Nanobody substitutions against a pyrophosphatase

The target is a pyrophosphatase, with this sequence: MTLNEMAEQIEAVANRYAQEINITRDDDWYVFKLQEELGELTQKFLMMSNRARQKGFSPEEIRRQFEDEVADTFSLVVLLARHFKVDLETAVDRKWFKYLKE

The starting nanobody, numbered sequentially along its chain: QVQLQESGGGLEQAGDSLRLSCAASGLTFSIFAFGWFRQAPGKEREFVAYISPNGGSTYYTNSVKGRFTISRDNAKNTVYLQMNSLKPEDTAVYYCARKLPFGAPYKESDYDYWGQGTQVTVSS

Modelled complex:
Amino acid sequence: MTLNEMAEQIEAVANRYAQEINITRDDDWYVFKLQEELGELTQKFLMMSNRARQKGFSPEEIRRQFEDEVADTFSLVVLLARHFKVDLETAVDRKWFKYLKE
Amino acid sequence: QVQLQESGGGLEQAGDSLRLSCAASGLTFSIFAFGWFRQAPGKEREFVAYISPNGGSTYYTNSVKGRFTISRDNAKNTVYLQMNSLKPEDTAVYYCARKLPFGAPYKESDYDYWGQGTQVTVSS
Repeated sequence: MTLNEMAEQIEAVANRYAQEINITRDDDWYVFKLQEELGELTQKFLMMSNRARQKGFSPEEIRRQFEDEVADTFSLVVLLARHFKVDLETAVDRKWFKYLKE
Repeated sequence: QVQLQESGGGLEQAGDSLRLSCAASGLTFSIFAFGWFRQAPGKEREFVAYISPNGGSTYYTNSVKGRFTISRDNAKNTVYLQMNSLKPEDTAVYYCARKLPFGAPYKESDYDYWGQGTQVTVSS
């Protein structure tokens, strides 16, 4: 599955939820929602490293929740890029992959 | 309108089993995660169990692990809580709730619709 194919499926899921729960995904939504998900990811990292309350979950359960937050954060970045018409493959190639050729 | 209706509560003895059901309507059931919460007399409502939209991920509060099983039947728009080896400490009103996308499985504020609850009473 290519990055573009994954982005299409992530958008399809996000759009279905937006319609069902009746939310409008304007410019602000993407930026503020990404910030919120980074907070959730940080909390799972603190839980996984024993620097926050475990809430009765096992280390394996906390690890799984951390993986889910990584997936949420990634999906939000993809959605944000799509909304603002950022071609992620082109931007990453320009900004990051040039260092591979040196 | 989204509606969640719990059923199956009752009076049981310690060691007995009971299955709760949560019938959901007014929604596209298969795209939402669901949770069970419970509230004992004089206590705050607490997380019990979570199930992902496809059923592939489940989480439980520590006191019910190994005894309770959450499941779902997407064809029947129903979430279940199988409660085995019941204890007096399990006595509570049990609530089914629909989870919003994103957020944590145990956070009450990440659930937007709630059932009215079903009473489970376990005598010693």

Every structure and binding change described here comes from computation, not from experiment.

1. Q: With L100V in CDR3, is the nanobody predicted to hold the target more firmly? A: No, less firmly. Binder Leu100 only grazes target Ile21, yet with valine the model cannot place the binder reliably. Valine branches closer to the backbone and may disturb the loop's shape, but the contacts do not settle the cause. The starting design remains the parent, the best design so far.

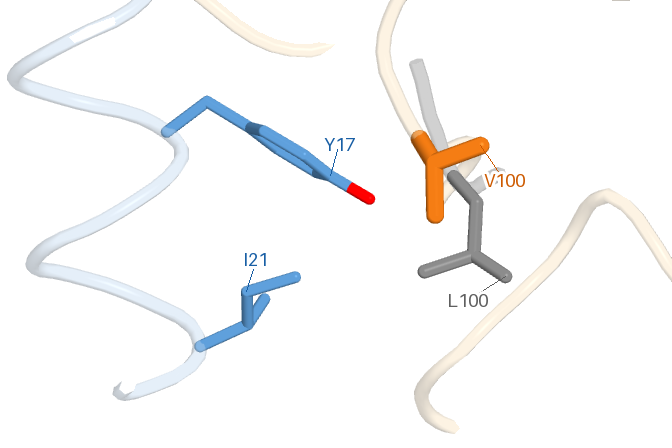
L100V near target Tyr17 and Ile21, with the old side chain gray, the new one orange and target residues blue. The close-ups each come from a single predicted structure, whose polar contacts are dashed; the description keeps to bonds found in a majority of the models.

2. Q: If the P53G variant were built, would we expect it to outbind the parent? A: Probably not; it would fall short. Pro53, in CDR2, has only a marginal contact with target Tyr17, and the glycine variant has no dependable docked structure. Trading the most rigid residue for the most flexible may loosen the loop. The parent stays.

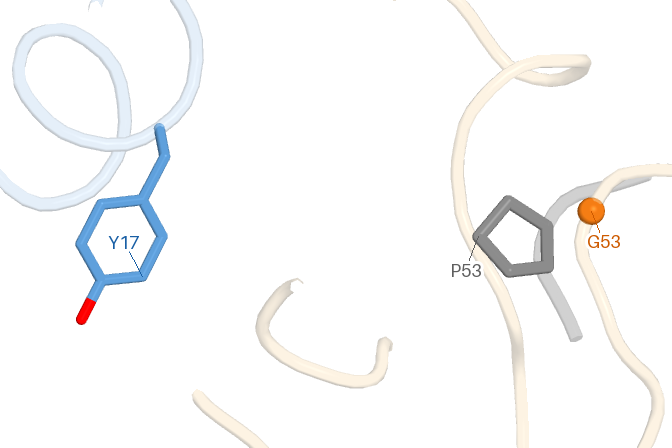
P53G beside target Tyr17.

3. Q: Is predicted binding preserved, improved or reduced by Y106F and D112G together? A: Reduced, so neither is kept. In the parent's CDR3, Tyr106 rests against target Lys55 and Phe57, while Asp112 brushes target Ile21. The pair removes a hydroxyl and a carboxylate, and the binding position becomes uncertain. We cannot tell which loss matters.

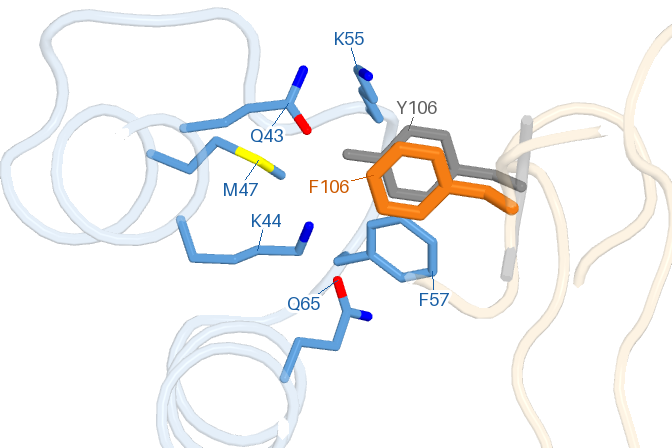
Y106F among target Gln43, Lys44, Met47, Lys55, Phe57 and Gln65.

4. Q: Imagine a binder that differs from the parent only by I31F and Y106D. How does its predicted affinity compare? A: It is higher, and this variant becomes the parent. In CDR1, Phe31 lies against target Arg16 and Tyr17 as isoleucine did, though a backbone hydrogen bond to Tyr17 disappears. Asp106 keeps the contact with target Phe57 and turns simple packing against Lys55 into a salt bridge, a natural match for that positive side chain.

   Elsewhere, binder Leu100 meets target Tyr17, the backbone of Ala104 hydrogen-bonds to target Glu69, and Lys107 pairs with target Glu36, while binder Tyr59 leaves target Arg64. The new charge pairing is a plausible contributor, but the credit belongs to both substitutions jointly.

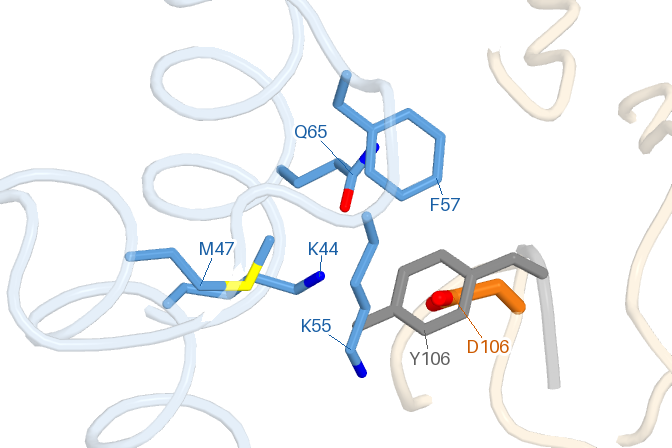
Y106D with target Lys44, Met47, Lys55, Phe57 and Gln65.

5. Q: Does the model class D110P as affinity-enhancing, affinity-reducing or neutral? A: Affinity-reducing. Asp110 in CDR3 sits near target Glu36 and Glu40, and proline removes that like-charge pairing without making a lasting contact of its own. However, binder Lys107 loses its salt bridges to both glutamates. New contacts from Phe31 to target Glu20 and from Asp106 to target Lys44 apparently do not compensate. Proline may bend the loop so that the lysine is misplaced. Asp110 stays.

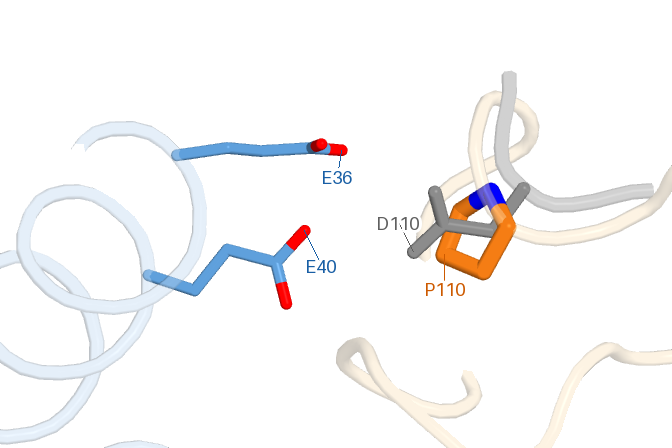
D110P near target Glu36 and Glu40.

6. Q: Is the binder improved by L100F? A: It appears not; predicted binding worsens. Leu100 now touches both Tyr17 and Ile21 on the target, whereas phenylalanine keeps only Tyr17. Nearby, binder Phe102 loses contact with target Lys33, Glu37 and Leu76, suggesting that the bulky ring displaces the tip of CDR3. The parent is unchanged.

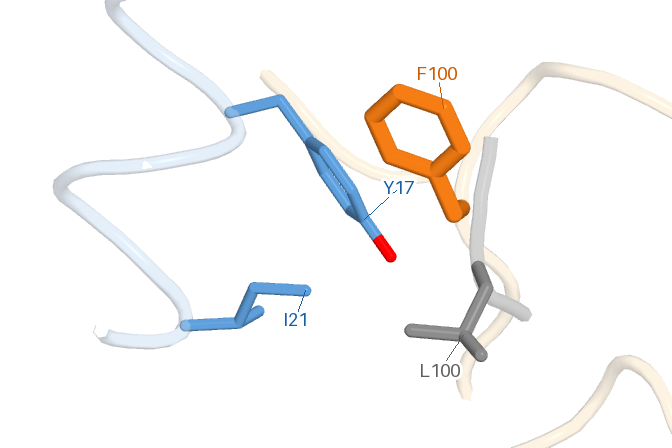
L100F against target Tyr17 and Ile21.

7. Q: With L27I and F31E in CDR1, would the modelled grip be firmer? A: No, weaker, and both are dropped. Binder Leu27 hardly reaches target Glu20, while Phe31 covers target Arg16 and Tyr17. The variant yields no trustworthy complex. Glutamate could in principle pair with Arg16, but it gives up the ring and brings negative charge near Glu20. That may be the problem, although L27I could also contribute.

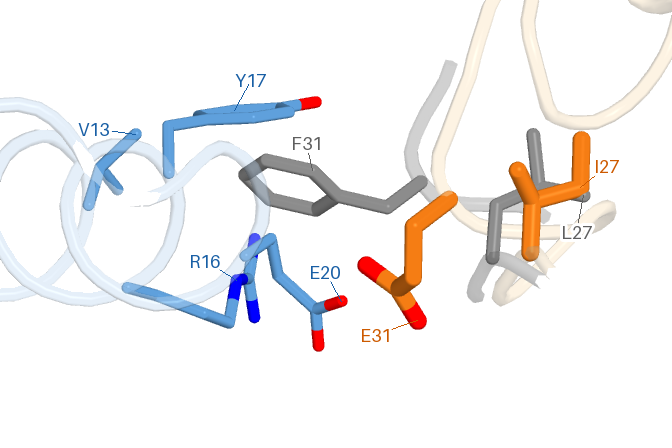
F31E and L27I with target Val13, Arg16, Tyr17 and Glu20.

8. Q: Would a variant carrying L27H and P105R be expected to beat the parent? A: Probably not; it falls far short. Leu27 is at the fringe of the interface by target Glu20, and Pro105 in CDR3 leans on target Gln65. After the change, the model finds no convincing fit. Arginine might seem suited to this acidic surface, but losing proline's rigidity could cost more. The two effects cannot be separated, and the parent stands.

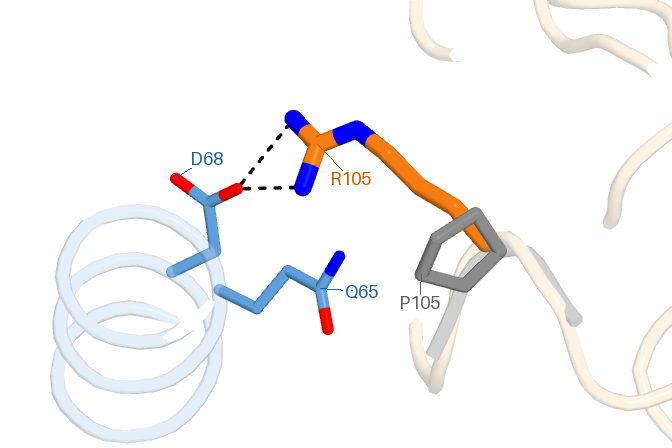
P105R near target Gln65 and Asp68.

9. Q: Do G103A and P105S preserve, improve or reduce computed binding? A: They reduce it sharply and are discarded. The backbone of binder Gly103 hydrogen-bonds to target Glu37 and Asp72, an approach so close that even a methyl group may not fit. Serine also removes the proline ring that meets target Gln65. Either change could explain why this variant has no well-defined pose.

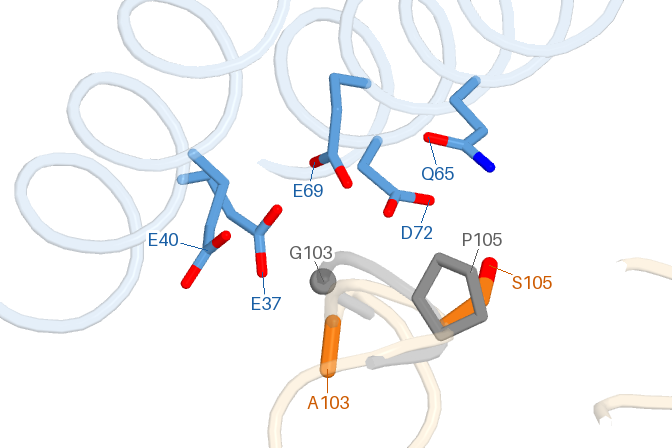
G103A and P105S with target Glu37, Glu40, Gln65, Glu69 and Asp72.

10. Q: Suppose the only difference from the parent is Y59H. How does the expected affinity compare? A: It is lower. Tyr59 in CDR2 spans target Phe57, Glu61 and Gln65. Histidine loses Phe57 and only skims the other two, so its smaller ring seems unable to cover the patch. Binder Phe31 gains a contact with target Glu20, while Phe102 loses one with target Glu37. Tyr59 is retained.

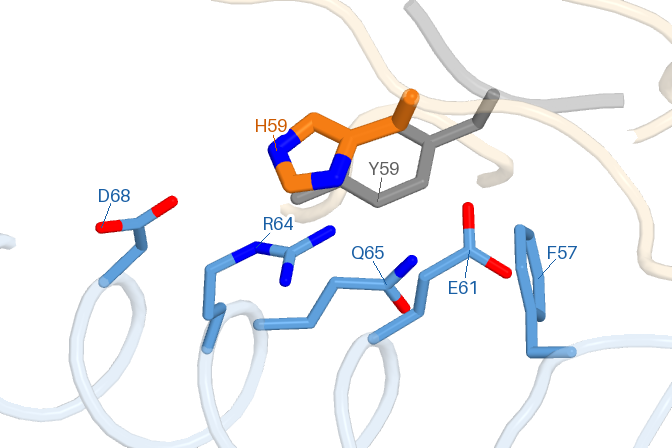
Y59H among target Phe57, Glu61, Arg64, Gln65 and Asp68.

11. Q: Is L100S predicted to be affinity-enhancing, affinity-reducing or neutral? A: Affinity-enhancing, and it joins the parent. Serine keeps leucine's contact with target Tyr17 but gives up Ile21. Binder Asp112 now hydrogen-bonds to Tyr17 and Asp106 gains a salt bridge to target Lys44, although Lys107 loses its bridge to target Glu36. A small polar residue may let CDR3 settle better. Size alone is unlikely to explain it, since valine is also smaller than leucine and did worse in the starting design.

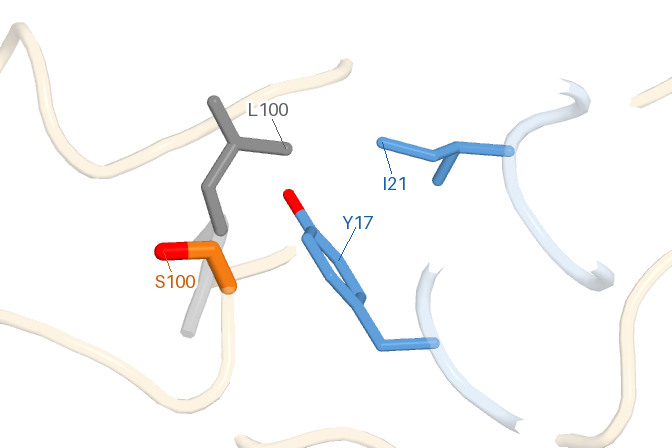
L100S beside target Tyr17 and Ile21.

12. Q: Does G103V improve the binder? A: It appears not; predicted binding is far worse. Glycine's backbone bonds to target Glu37 and Asp72, and with valine the model can no longer dock the binder with confidence. This time the substitution is isolated, supporting the idea that the loop has no room for a side chain here or needs glycine's backbone freedom. Gly103 stays.

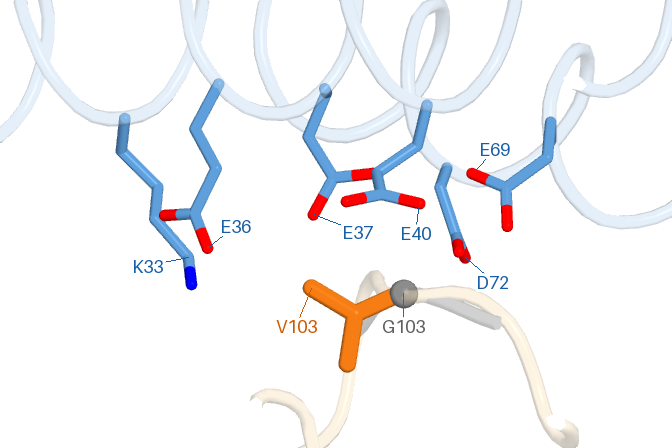
G103V with target Lys33, Glu36, Glu37, Glu40, Glu69 and Asp72.

13. Q: With F102M, is the binder expected to hold on more firmly? A: No, about as firmly as before. Phe102 in CDR3 nestles among target Trp29, Lys33, Glu37, Leu76 and Leu79. Methionine keeps Trp29, Lys33 and Leu76, loses the other two and picks up Asp72. A flexible hydrophobic chain seems to fill this pocket about as well as a ring. With no gain, the parent keeps phenylalanine.

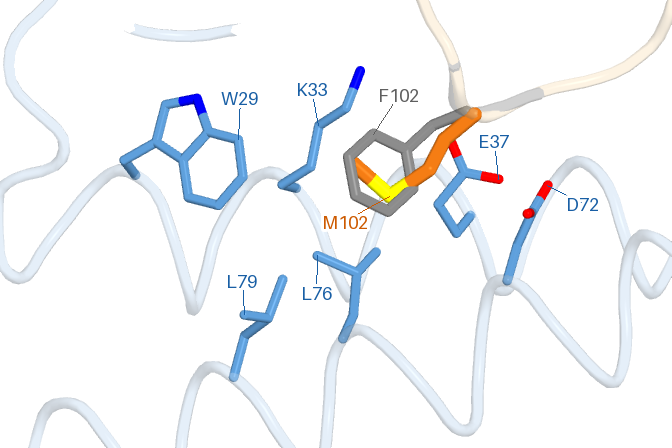
F102M among target Trp29, Lys33, Glu37, Asp72, Leu76 and Leu79.

14. Q: If the P101L variant were made, would it be predicted to outbind the parent? A: Most likely, yes, and it becomes the new parent. Pro101 in CDR3 contacts only target Tyr17, whereas leucine also reaches Val13, one helical turn away. Binder Phe32 gains a contact with target Ile21, and Ser100 loses its contact with Tyr17. The longer nonpolar side chain probably helps by covering more of this hydrophobic helix face.

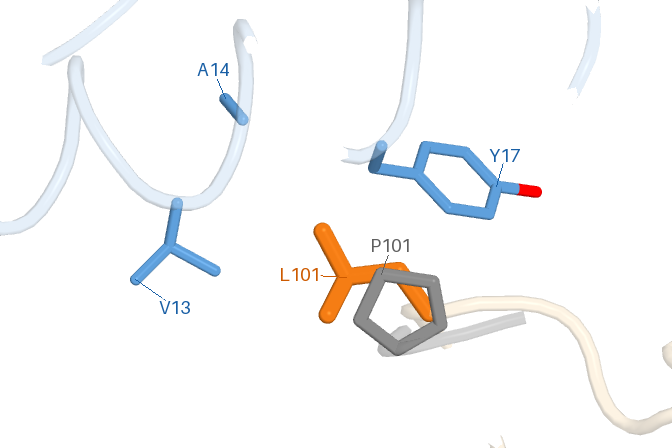
P101L against target Val13, Ala14 and Tyr17.

15. Q: Is modelled binding preserved, improved or reduced after T28R? A: Reduced. Thr28 in CDR1 hydrogen-bonds to target Glu20 through both its backbone and side chain. Arginine touches Glu20 but forms neither those bonds nor a salt bridge, and it puts positive charge beside target Arg16. Binder Phe31 shifts from target Glu20 toward Val13, Phe32 leaves Ile21, and Lys107 no longer packs against Glu40. Lost hydrogen bonds and repulsion are the likely costs, so Thr28 remains.

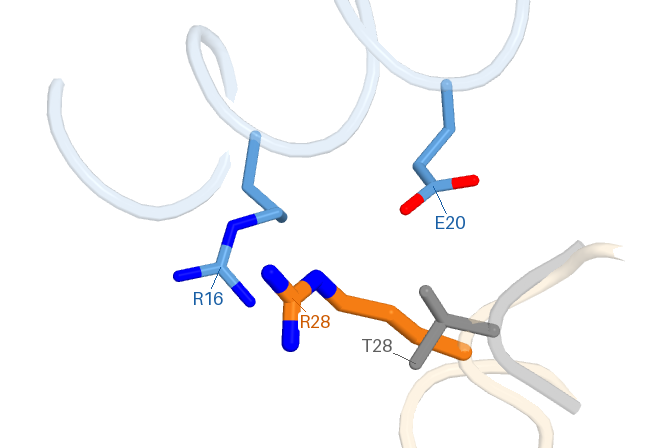
T28R near target Arg16 and Glu20.

16. Q: Picture the parent with P105T and K107H in CDR3. How does its computed affinity compare? A: It is lower, and neither is adopted. Threonine makes only glancing contact with target Gln65, where proline sat snugly. His107 hydrogen-bonds to target Glu40 and Gln43 but, being mostly uncharged, does not replace lysine's salt bridge to Glu40. The binder gains a backbone hydrogen bond from Leu101 to target Tyr17 and loses one from Thr28 to target Glu20. Either substitution could account for the decline.

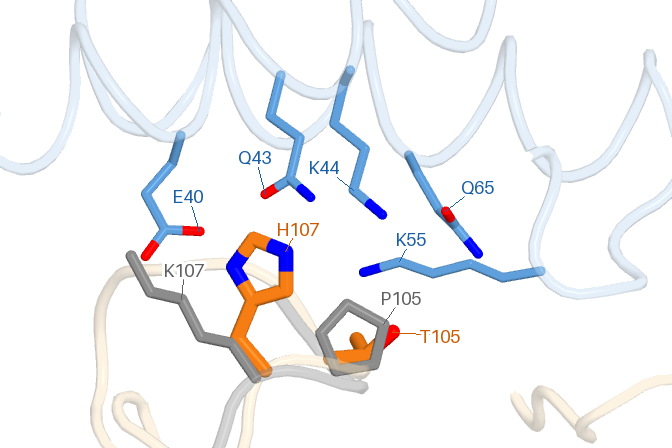
K107H and P105T with target Glu40, Gln43, Lys44, Lys55 and Gln65.

17. Q: Does the prediction make L101R affinity-enhancing, affinity-reducing or neutral? A: Strongly affinity-reducing. Leu101 lies on target Val13 and Tyr17, and the arginine variant has no credible bound arrangement. Burying a long, charged side chain against this nonpolar patch is probably costly, which fits leucine's advantage over proline coming from hydrophobic contact. Leu101 is kept.

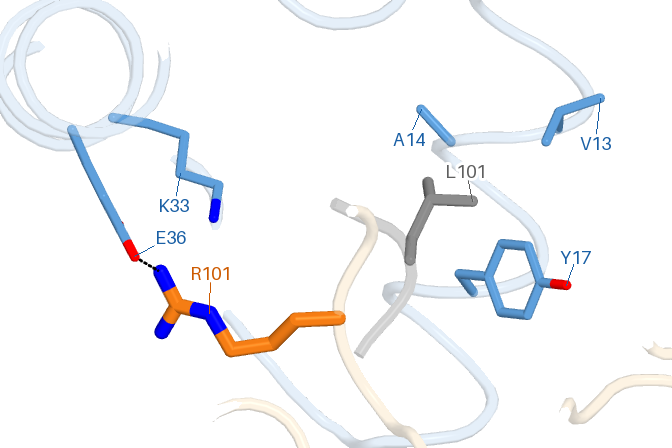
L101R with target Val13, Ala14, Tyr17, Lys33 and Glu36.

18. Q: Is the binder any better with F102Y? A: It appears not; predicted binding is about the same. Tyrosine retains phenylalanine's contacts with target Trp29, Lys33, Glu37 and Leu76, and exchanges Asp72 for Tyr17. Binder Thr28 loses its backbone bond to target Glu20. As with methionine, the pocket seems to accept another large side chain without rewarding it. The parent stays.

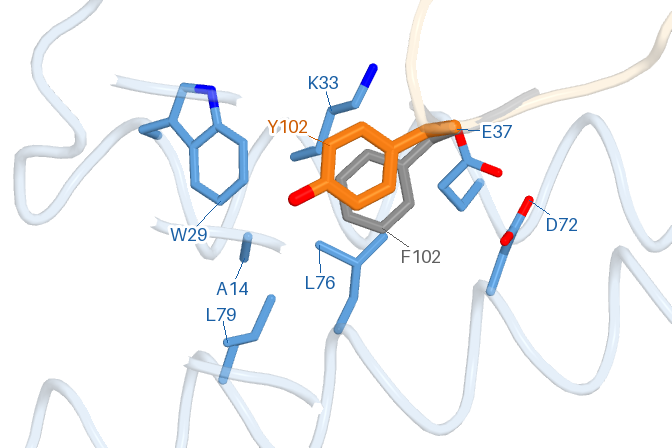
F102Y among target Ala14, Trp29, Lys33, Glu37, Asp72, Leu76 and Leu79.

19. Q: With G103K, would the binder be predicted to grip the target more firmly? A: No, far less firmly, and the parent stands. In this parent, the Gly103 backbone hydrogen-bonds to target Asp72. Lysine looks like a good partner for the surrounding acids, yet the model cannot settle on a complex. As with valine, fit or backbone shape seems to be the obstacle, and complementary charge does not overcome it.

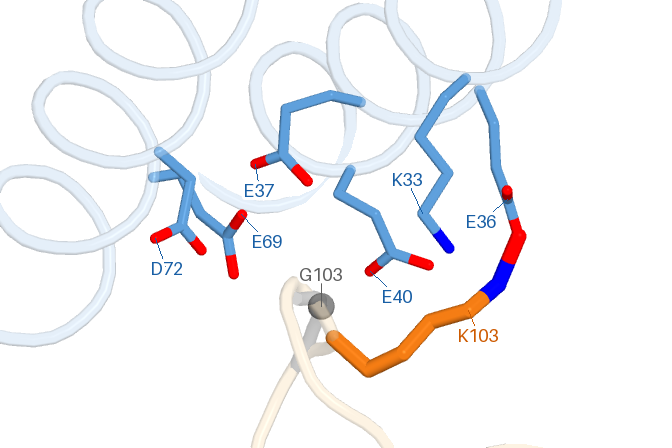
G103K with target Lys33, Glu36, Glu37, Glu40, Glu69 and Asp72.

The best design overall carries I31F, L100S, P101L and Y106D. It is predicted to bind far better than the starting nanobody, with moderate confidence in the modelled interface.

Its sequence is: QVQLQESGGGLEQAGDSLRLSCAASGLTFSFFAFGWFRQAPGKEREFVAYISPNGGSTYYTNSVKGRFTISRDNAKNTVYLQMNSLKPEDTAVYYCARKSLFGAPDKESDYDYWGQGTQVTVSS

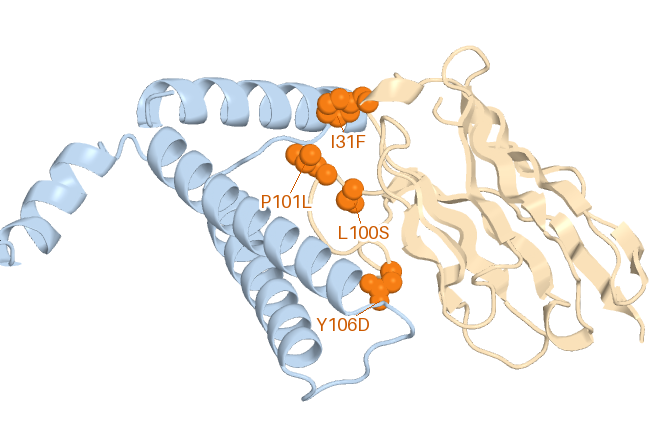
The final complex, with the target pale blue, the binder pale orange and side chains that differ from the start as orange spheres.

So what does this target want? Along the helix bearing target Val13, Arg16, Tyr17, Glu20 and Ile21, the predictions favor hydrophobic cover from binder Leu101, Phe31 and Phe32, with Thr28 hydrogen-bonding to Glu20. At binder position 100, serine is preferred over the nonpolar residues tried. The pocket around target Trp29, Lys33 and Leu76 takes a large, mostly hydrophobic residue at binder position 102, where phenylalanine, methionine and tyrosine fare alike.

At the acidic patch of target Glu37, Glu40, Glu69 and Asp72, the predictions favor close backbone hydrogen bonding through binder Gly103 and Ala104, with Lys107 pairing with Glu40. Binder Asp106 complements target Lys44 and Lys55, and Tyr59 covers target Phe57, Glu61 and Gln65. Pro105 also looks worth keeping, although it was only ever changed alongside another residue, as were positions 31, 106 and 107.

The predictions argue against any side chain at binder position 103, arginine at 28 or 101, histidine at 59, glycine at 53 and proline at 110. Above all, they favor adding charge only where the side chain has room to reach its partner without disturbing the loop or the hydrophobic contacts around it.